Biochemist: The target is a bacterial helix-turn-helix transcriptional regulator: MDKEKLLKKFGEKVKLKRAELKLSQEELAFKCGFDRTYISLVERGLRNTSLSNLSILAEGLNTTISSLTEDL

The starting antibody Fv is: VH: QVQLQESGGGLVNLGGSMTLSCVASGFDFSKAAMSWVRQTPEKTLELVAAILAGSGITYYPDTLKGRVTISRDNAKKTLYLQMSSLNFEDTALYYCARIEVDDRNLAYWGQGTTVTVSS VL: DIELTQSPPSLPVSLGDQVSISCRSSQSYVGPGFVEFLHWYLQKPGQSPKLVIYKVSNRASGVPDRFSGSGSGTDFTLKISRVAAEDLGLYFCSQVFRMNITFGSGTKLEIK

Predicted structure:
């Protein structure tokens, strides 16, 4: 899987899990400590998330890194 | 114009419980994240609780966790704070404040309601 | 938890003075994806706190340009270039990390 395709697939998974929690992008960003623009870029597949930021994002989505990266 | 009006303060016995209310107007309450912030007699400001809009996800500082509960009734445009096991350190002026979620600041505050814990 | 150390605790001034208030955070929030959510509030006697500066350096609506904020990492400063009577009161810095909102201990700006 090329980088662009991987990032889009991950971004869609983030968006799906956020919607399950009924969080806006701004609220997920607030919960994580990120800027809202960063969440938007991640969900659109335009940002390659570091391992540390991935951990923070999983925590904000009430899940684990394992679950969030499953089937990518 | 944004308006926030707190009520429910007063004198309460050590170990007691009470509920504060904050009625909101001038904005779509159902889409707003909200908080309670208190100011001690020494003028120290402290977050007491926060609640998100649609999700209703809450946050409590570790020192208050387990004895405070924030809740909201979007139909009544009212924010609540329930406190139990009150002690002298809970004596404060309690503010209702709207959280500006994008910028994470508190641009709109009520006038506050005073809680005094006595023996 | 974040600790915010404000200095000085009291700042006596004459009108027209230039003053600086310091806020030091126990934690730094810089790097990809992060924005520094550090704010300054003014509380005048008998009033609720009022937002002055948000996100380090942005003036809130209606705040005159004699107010400026600066800093990064752990060290932040509020500067008032010509103190006016309406600027007197109690100043708080505040830092937000995730859903936790922390306030500094306060700096009282008062006439000598």
């Amino acid at each position: 899987m090329d980088k662009e395709k991987l990032l889009k697939k991950f971004g869609e998974k983030v968006k799906l899990k956020r919607a399950e929690l009924k969080l806006s992008q701004e609220e997920l960003a607030f919960k994580c400590g990120f800027d809202r623009t960063y969440i938007s870029l991640v969900e659109r597949g335009l940002r390659n998330t570091s391992l540390s930021n991935l951990s923070i994002l999983a925590e904000g989505l009430n899940t684990t890194i394992s679950s969030l990266t499953e089937d990518l | 114009q944004v308006q926030l009006q707190e009520s429910g303060g007063g004198l309460v016995n050590l170990g007691g419980s009470m509920t504060l209310s904050c009625v909101a107007s001038g904005f779509d309450f159902s889409k707003a994240a909200m908080s309670w912030v208190r100011q001690t007699p020494e003028k120290t400001l402290e977050l007491v609780a926060a609640i998100l809009a649609g999700s209703g996800i809450t946050y409590y500082p570790d020192t208050l966790k387990g004895r405070v509960t924030i809740s909201r009734d979007n139909a009544k445009k009212t924010l609540y704070l329930q406190m139990s096991s009150l002690n002298f350190e809970d004596t404060a002026l309690y503010y209702c404040a709207r959280i500006e979620v994008d910028d994470r600041n508190l641009a709109y505050w009520g006038q506050g309601t005073t809680v005094t814990v006595s023996s | 938890d974040i600790e915010l150390t404000q200095s000085p605790p009291s700042l006596p001034v004459s009108l027209g003075d230039q003053v600086s208030i310091s806020c030091r955070s126990s934690q730094s929030y810089v790097g990809p994806g992060f924005v520094e959510f550090l704010h300054w509030y003014l509380q005048k006697p008998g009033q609720s706190p009022k937002l002055v500066i948000y996100k380090v350096s942005n003036r809130a609506s209606g705040v005159p340009d004699r107010f400026s904020g600066s800093g990064s990492g752990t060290d932040f400063t509020l500067k008032i270039s010509r103190v006016a009577a309406e600027d007197l009161g109690l100043y708080f810095c505040s830092q937000v990390f995730r859903m936790n909102i922390t306030f500094g201990s306060g700096t009282k700006l008062e006439i000598k």

Structural biologist: Every structure and every change in binding here is computed, not measured.

Biochemist: Numbering each chain sequentially, the first design makes three light edits: P to K at position 32, F to L at 37 and R to I at 98. Light P32's backbone hydrogen-bonds to target N53, light F37 grazes target G33 and F34, and light R98 rests on target K31 and C32 and salt-bridges E59. Is this variant a poorer binder?

Structural biologist: Yes, it is predicted to be far poorer, so the start remains the current lead. Light K32 keeps the backbone bond, but light L37 loses touch and light I98 reaches only target K31. Losing the charge pair with target E59 may be part of the cost.

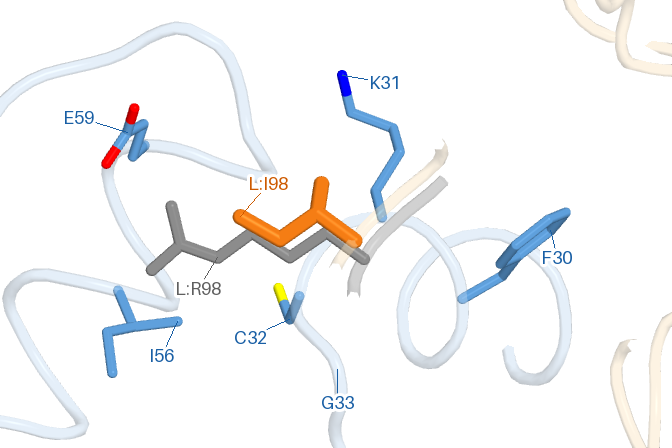
Light R to I at position 98 near target K31, C32 and E59, with the old side chain gray, the new one orange and target residues blue. Here and below, any dashes link polar atoms that lie close in one sampled model; the text goes by what most predictions agree on, which may be fewer bonds.

Biochemist: Next come heavy S to V at 55 and V to L at 101, with light G to T at 33 and M to D at 99. Heavy S55 and light G33 make backbone bonds to target K22 and D35 respectively, and heavy V101 and light M99 both touch target F30. True or false: binding weakens.

Structural biologist: True, the predicted drop is large. No reliable pose emerges, so contacts cannot explain it, though a carboxylate at light 99 would plausibly suit an aromatic neighbour poorly.

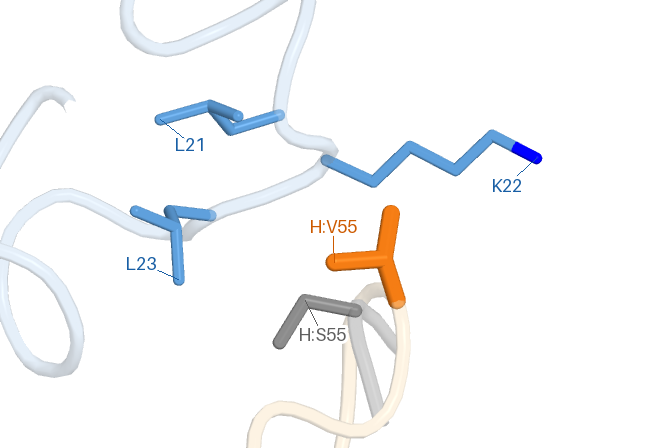
Heavy S to V at 55, laid onto the earlier pose, beside target L21, K22 and L23.

Biochemist: Take heavy L to W at 52 and D to E at 102, with light V to K at 96. Heavy L52 lies against target E27 and F30, heavy D102 sits near the like-charged target E26, and light V96 brushes target F30. Can these edits be regarded as beneficial?

Structural biologist: No, they are predicted to be strongly detrimental. Heavy W52 and light K96 touch target F30, while heavy E102 makes no lasting contact. Backbone bonds from heavy A53 to target E27 and heavy S55 to target K22 vanish, although heavy S55 now bonds to target E27. The bulky tryptophan may displace its loop.

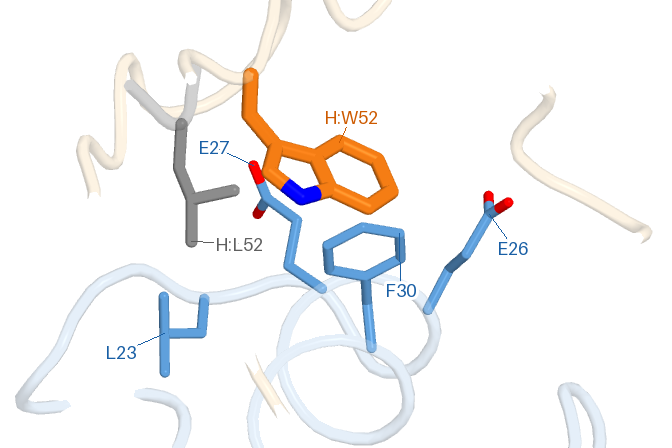
Heavy L to W at 52 beside target E27 and F30.

Biochemist: Now heavy V to A at 101 and R to A at 104, with light F to G at 34. Heavy V101 covers target E26, E27 and F30, heavy R104 bonds to the backbone of target A29 and F34, and light F34 leans on target G33 and F34. Is that bad news for binding?

Structural biologist: No, the prediction is about neutral, and the current lead stays. Heavy A101 still touches target E26, heavy A104 touches target F30, and light G34 loses contact. Light P32 and F37 settle against target F34, perhaps offsetting lost hydrogen bonds. The three large side chains appear dispensable.

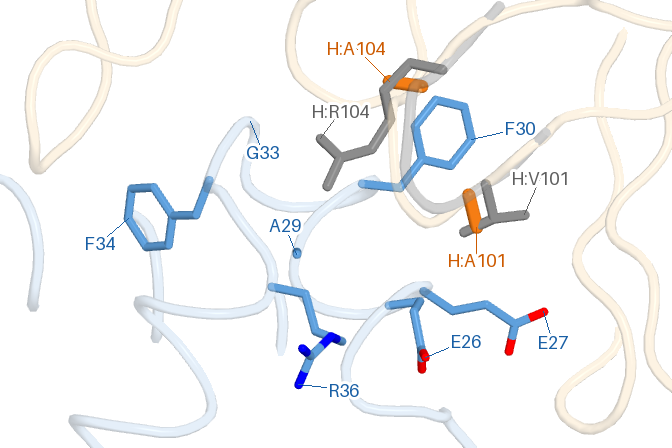
Heavy R to A at 104 and V to A at 101 near target E26, A29 and F30.

Biochemist: Consider light G to V at 33, V to W at 96 and R to H at 98. The old residues offer, in order, a backbone bond to target D35, a faint touch on target F30 and the salt bridge to target E59. Does binding get worse or better?

Structural biologist: Much worse, the prediction says. Light V33 adds packing on target F34, Y38 and N53, light W96 meets target F30, and light H98 bonds to the target backbone from K31 to G33. Those gains may not repay the lost salt bridge and other lost hydrogen bonds.

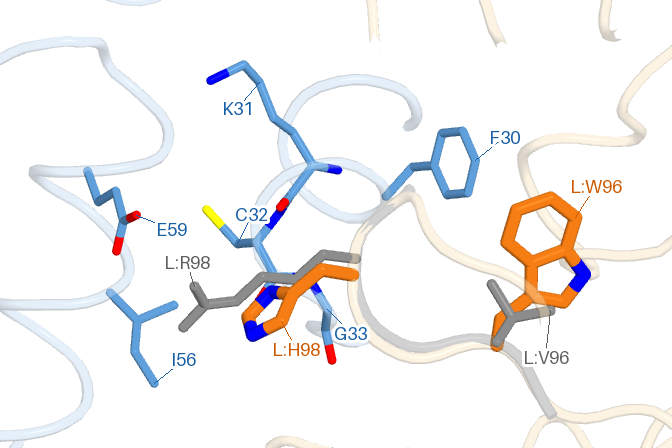
Light R to H at 98 and V to W at 96 near target F30, C32 and E59.

Biochemist: Then heavy L to H at 52, A to Y at 53 and D to V at 102, with light F to L at 34. Heavy L52 touches target E27 and F30, heavy A53's backbone bonds to target E27, heavy D102 neighbours target E26, and light F34 meets target G33 and F34. Is this a poorer binder?

Structural biologist: Yes, far poorer in the model. Heavy H52 keeps both neighbours and light L34 keeps target F34, but heavy Y53 and V102 hardly reach the target. Heavy S55 again trades target K22 for E27, suggesting that larger rings disturb this loop.

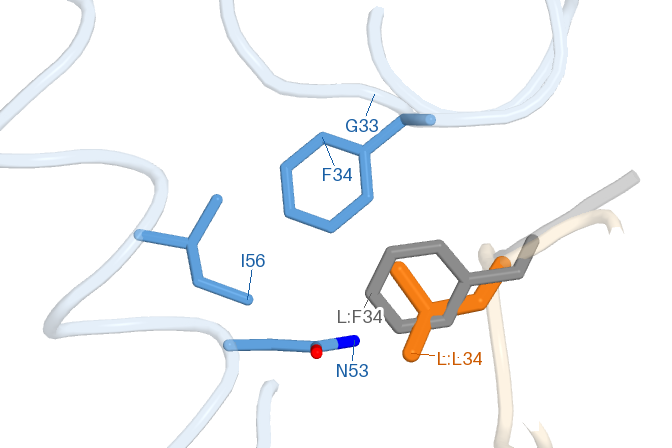
Light F to L at 34 beside target G33 and F34.

Biochemist: Another design pairs heavy L to H at 52 with light G to R at 33, F to T at 34 and R to W at 98. The old residues contact target F30, D35, F34 and E59, respectively. True or false: binding weakens.

Structural biologist: True, it is expected to be much weaker. The pose is too uncertain to interpret, though both heavy L52 and light R98 have also been replaced in earlier poor designs.

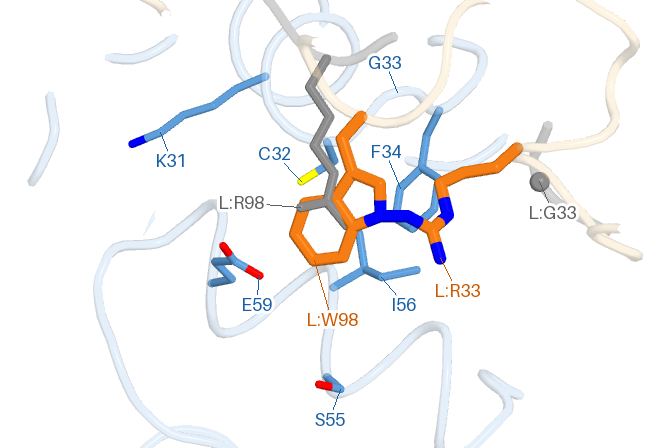
Light R to W at 98 and G to R at 33, with target C32, F34 and E59.

Biochemist: What about heavy I to T at 57, with light G to S at 31 and G to T at 33? Heavy I57 touches target L23 and K31, light G31 has no stable contact, and light G33 has its backbone bond to target D35. Are these beneficial?

Structural biologist: Yes, they are predicted to help, and this becomes the current lead. Light S31 and T33 both hydrogen-bond to target D35, and light T33 also packs against target T37 and Y38. Heavy T57 keeps only target K31. Small hydroxyl groups suit a carboxylate, which may explain the gain, although light T33 also appeared in an earlier poor design with different partners.

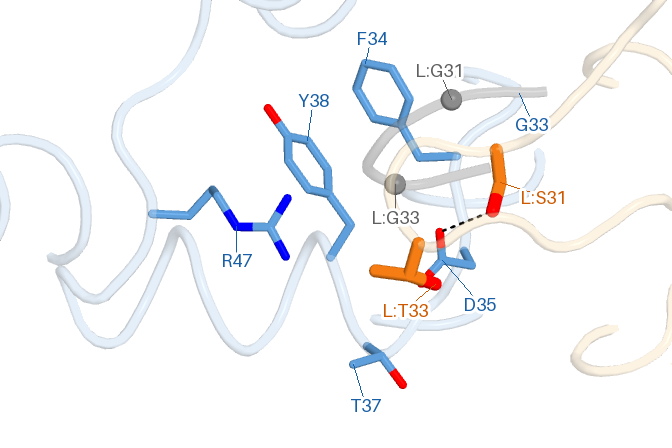
Light G to T at 33 and G to S at 31 near target D35, T37 and Y38, with the old binder laid onto the new pose.

Biochemist: On that lead come heavy G to L at 54 and light S to Y at 31, T to K at 33 and V to I at 96. Heavy G54 skims target K22 and E27, light S31 and T33 hold target D35, and light V96 skims target F30. Bad news for binding?

Structural biologist: Yes, predicted binding suffers badly. Heavy L54 gains target S24 and E27, and light I96 packs against target F30, but light Y31 and K33 both release target D35. That loss is a likely cause, and lysine's opposite charge does not secure a contact.

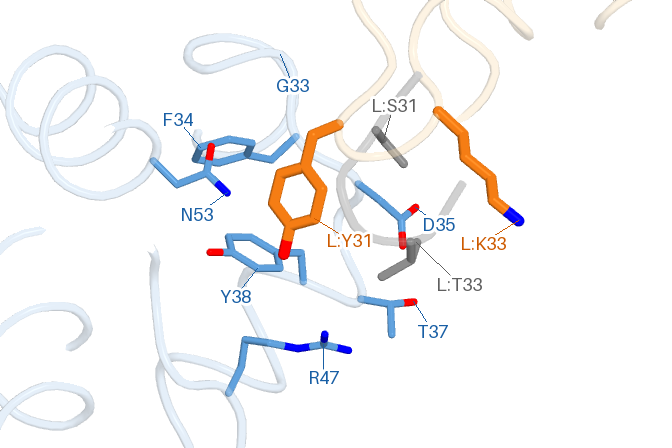
Light S to Y at 31 and T to K at 33 near target F34, D35 and Y38.

Biochemist: Next are heavy A to P at 33 and V to A at 101, with light F to Y at 97. Only heavy V101 has steady contacts, with target E26, E27 and F30. Worse or better?

Structural biologist: Better, by the prediction, so all three edits enter the current lead. Heavy P33 reaches target E27 and light Y97 reaches target G33, while heavy A101 draws back from its neighbours. The added packing may help, but no edit can be credited alone.

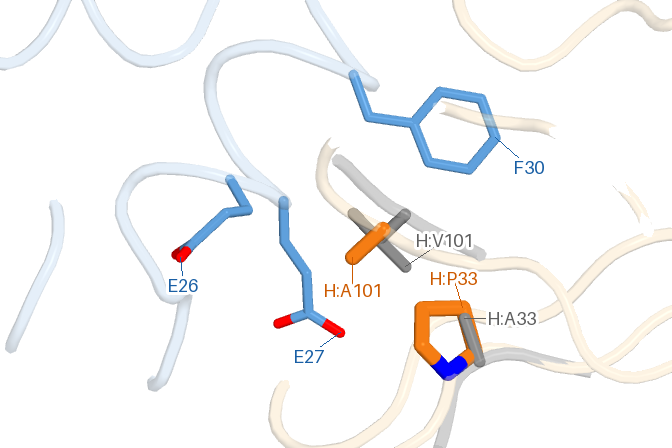
Heavy V to A at 101 and A to P at 33 beside target E26, E27 and F30.

Biochemist: Now heavy T to I at 57, A to D at 101 and D to E at 102, with light P to I at 32. Heavy T57 touches target K31, heavy A101 and D102 border target E26, and light P32 rests on target F34 and Y38. Is this a poorer binder?

Structural biologist: Yes, a far poorer one as modelled. Heavy I57 regains target L23 and heavy E102 salt-bridges target R36, but heavy D101 puts negative charge beside target E26. Light I32 loses target Y38, and light S31 releases target D35. Repulsion and a loosened light loop could both contribute.

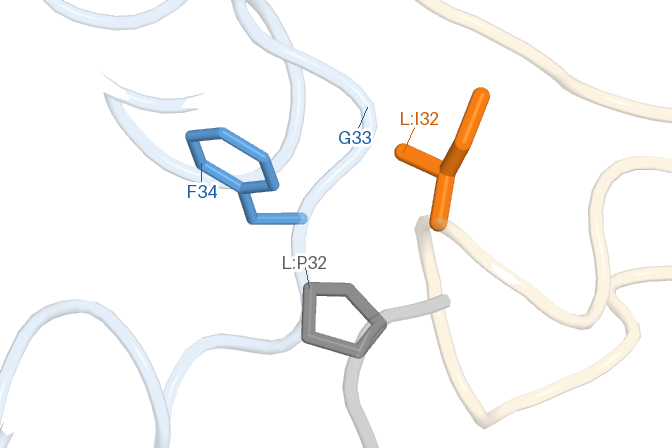
Light P to I at 32 beside target G33 and F34, with the old binder laid onto the new pose.

Biochemist: Take heavy A to N at 53 and R to D at 104, with light S to K at 31. Heavy A53 bonds to target E27, heavy R104 touches target A29 and F30 and bonds to F34's backbone, and light S31 holds target D35. True or false: binding weakens.

Structural biologist: True, predicted binding falls sharply. Heavy N53 keeps its bond, but heavy D104 retains only target F30, light K31 disengages, and light P32 leaves target F34 and Y38. Alanine was tolerated at heavy 104, so I suspect the new acid or the lost serine more than the missing arginine.

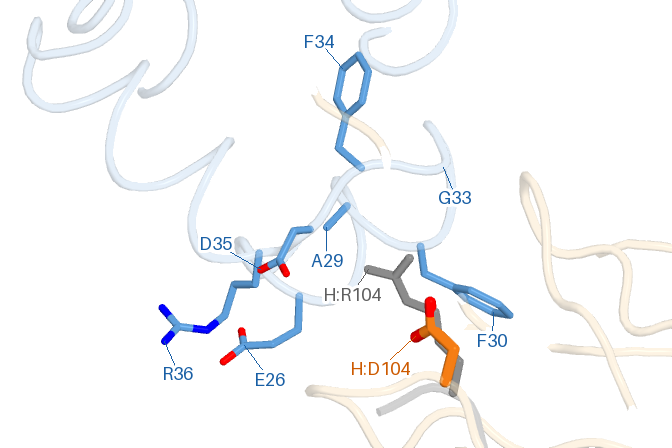
Heavy R to D at 104 near target E26, A29 and F30.

Biochemist: Consider light S to I at 31, V to K at 35 and R to F at 98. The first two contact target D35, and the arginine pairs with target E59. Can these be regarded as beneficial?

Structural biologist: No, they are computed to be very detrimental. The pose shifts, light I31 and F98 move against target I56, and light K35 loses contact. Greasy packing apparently cannot replace the polar bonds to target D35 and E59.

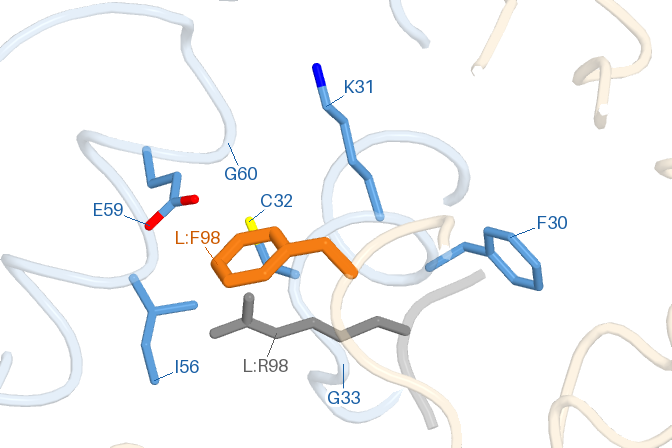
Light R to F at 98 near target C32, I56 and E59.

Biochemist: Then heavy L to E at 52, T to S at 57 and R to F at 104. The leucine touches target E27 and F30, the threonine target K31, and the arginine target A29, F30 and F34. Is that bad news?

Structural biologist: Yes, predicted binding suffers greatly. With no trustworthy pose I can only infer, but glutamate at heavy 52 would face both target E27's charge and F30's nonpolar ring.

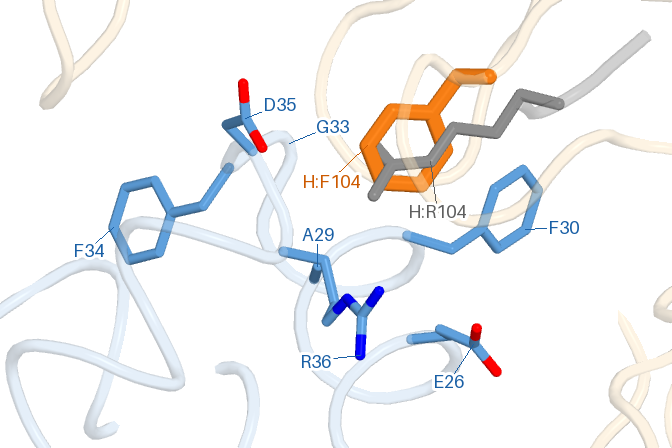
Heavy R to F at 104 near target A29, F30 and F34.

Biochemist: Now heavy G to A at 54, E to D at 100 and R to A at 104, with light V to I at 35. Heavy G54 skims target K22 and E27, heavy E100 has no stable contact, heavy R104 touches target A29, F30 and F34, and light V35 meets target D35. Worse or better?

Structural biologist: Better, the model says, making this the current lead. Heavy A54 and D100 contribute little or no contact, heavy A104 keeps target F30, and light I35 keeps target D35. Heavy A101 gains packing on target E26 and E27, and light F37 on target F34. Trimming the arginine may allow a closer fit, though these contacts only partly explain the gain.

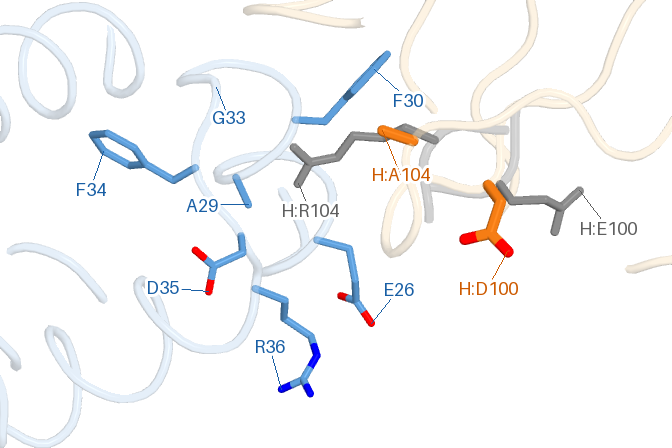
Heavy R to A at 104 and E to D at 100 near target E26, F30 and F34.

Biochemist: Which design is best overall?

Structural biologist: That one, with a confidently modelled interface and far better predicted binding than the start: VH: QVQLQESGGGLVNLGGSMTLSCVASGFDFSKAPMSWVRQTPEKTLELVAAILAASGTTYYPDTLKGRVTISRDNAKKTLYLQMSSLNFEDTALYYCARIDADDANLAYWGQGTTVTVSS VL: DIELTQSPPSLPVSLGDQVSISCRSSQSYVSPTFIEFLHWYLQKPGQSPKLVIYKVSNRASGVPDRFSGSGSGTDFTLKISRVAAEDLGLYFCSQVYRMNITFGSGTKLEIK

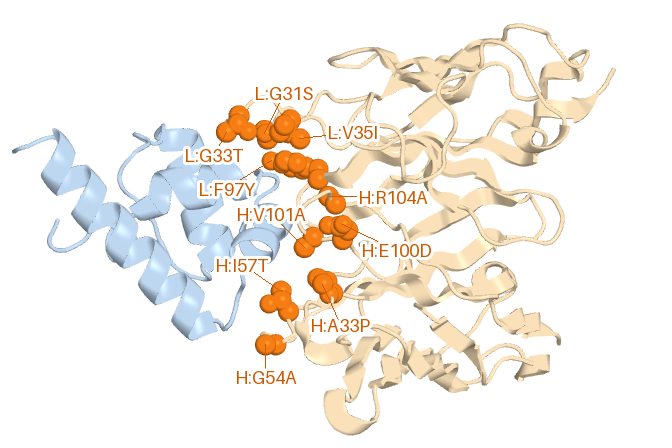
The whole final complex, with the target pale blue, the binder pale orange and side chains that differ from the start as orange spheres.

Biochemist: What does this target want from a binder?

Structural biologist: The predictions favor nonpolar side chains around target F30, supplied by heavy L52, I99 and A104 and light V96 and M99. They favor small hydroxyl residues at light 31 and 33 to bond with target D35, with light P32 between them against target F34 and Y38, and arginine at light 98 for target E59. Compact heavy P33, A53 and A101 suit the surface at target E26 and E27, while heavy D102 pairs with target R36.

Since edits always come in groups, the warnings are inferences too. The predictions disfavor replacing heavy L52 or light R98, placing bulky or long charged side chains at light 31 and 33, and adding acids at heavy 101 or 104 or light 99. New contacts seem worth little when they cost the bonds to target D35 or E59.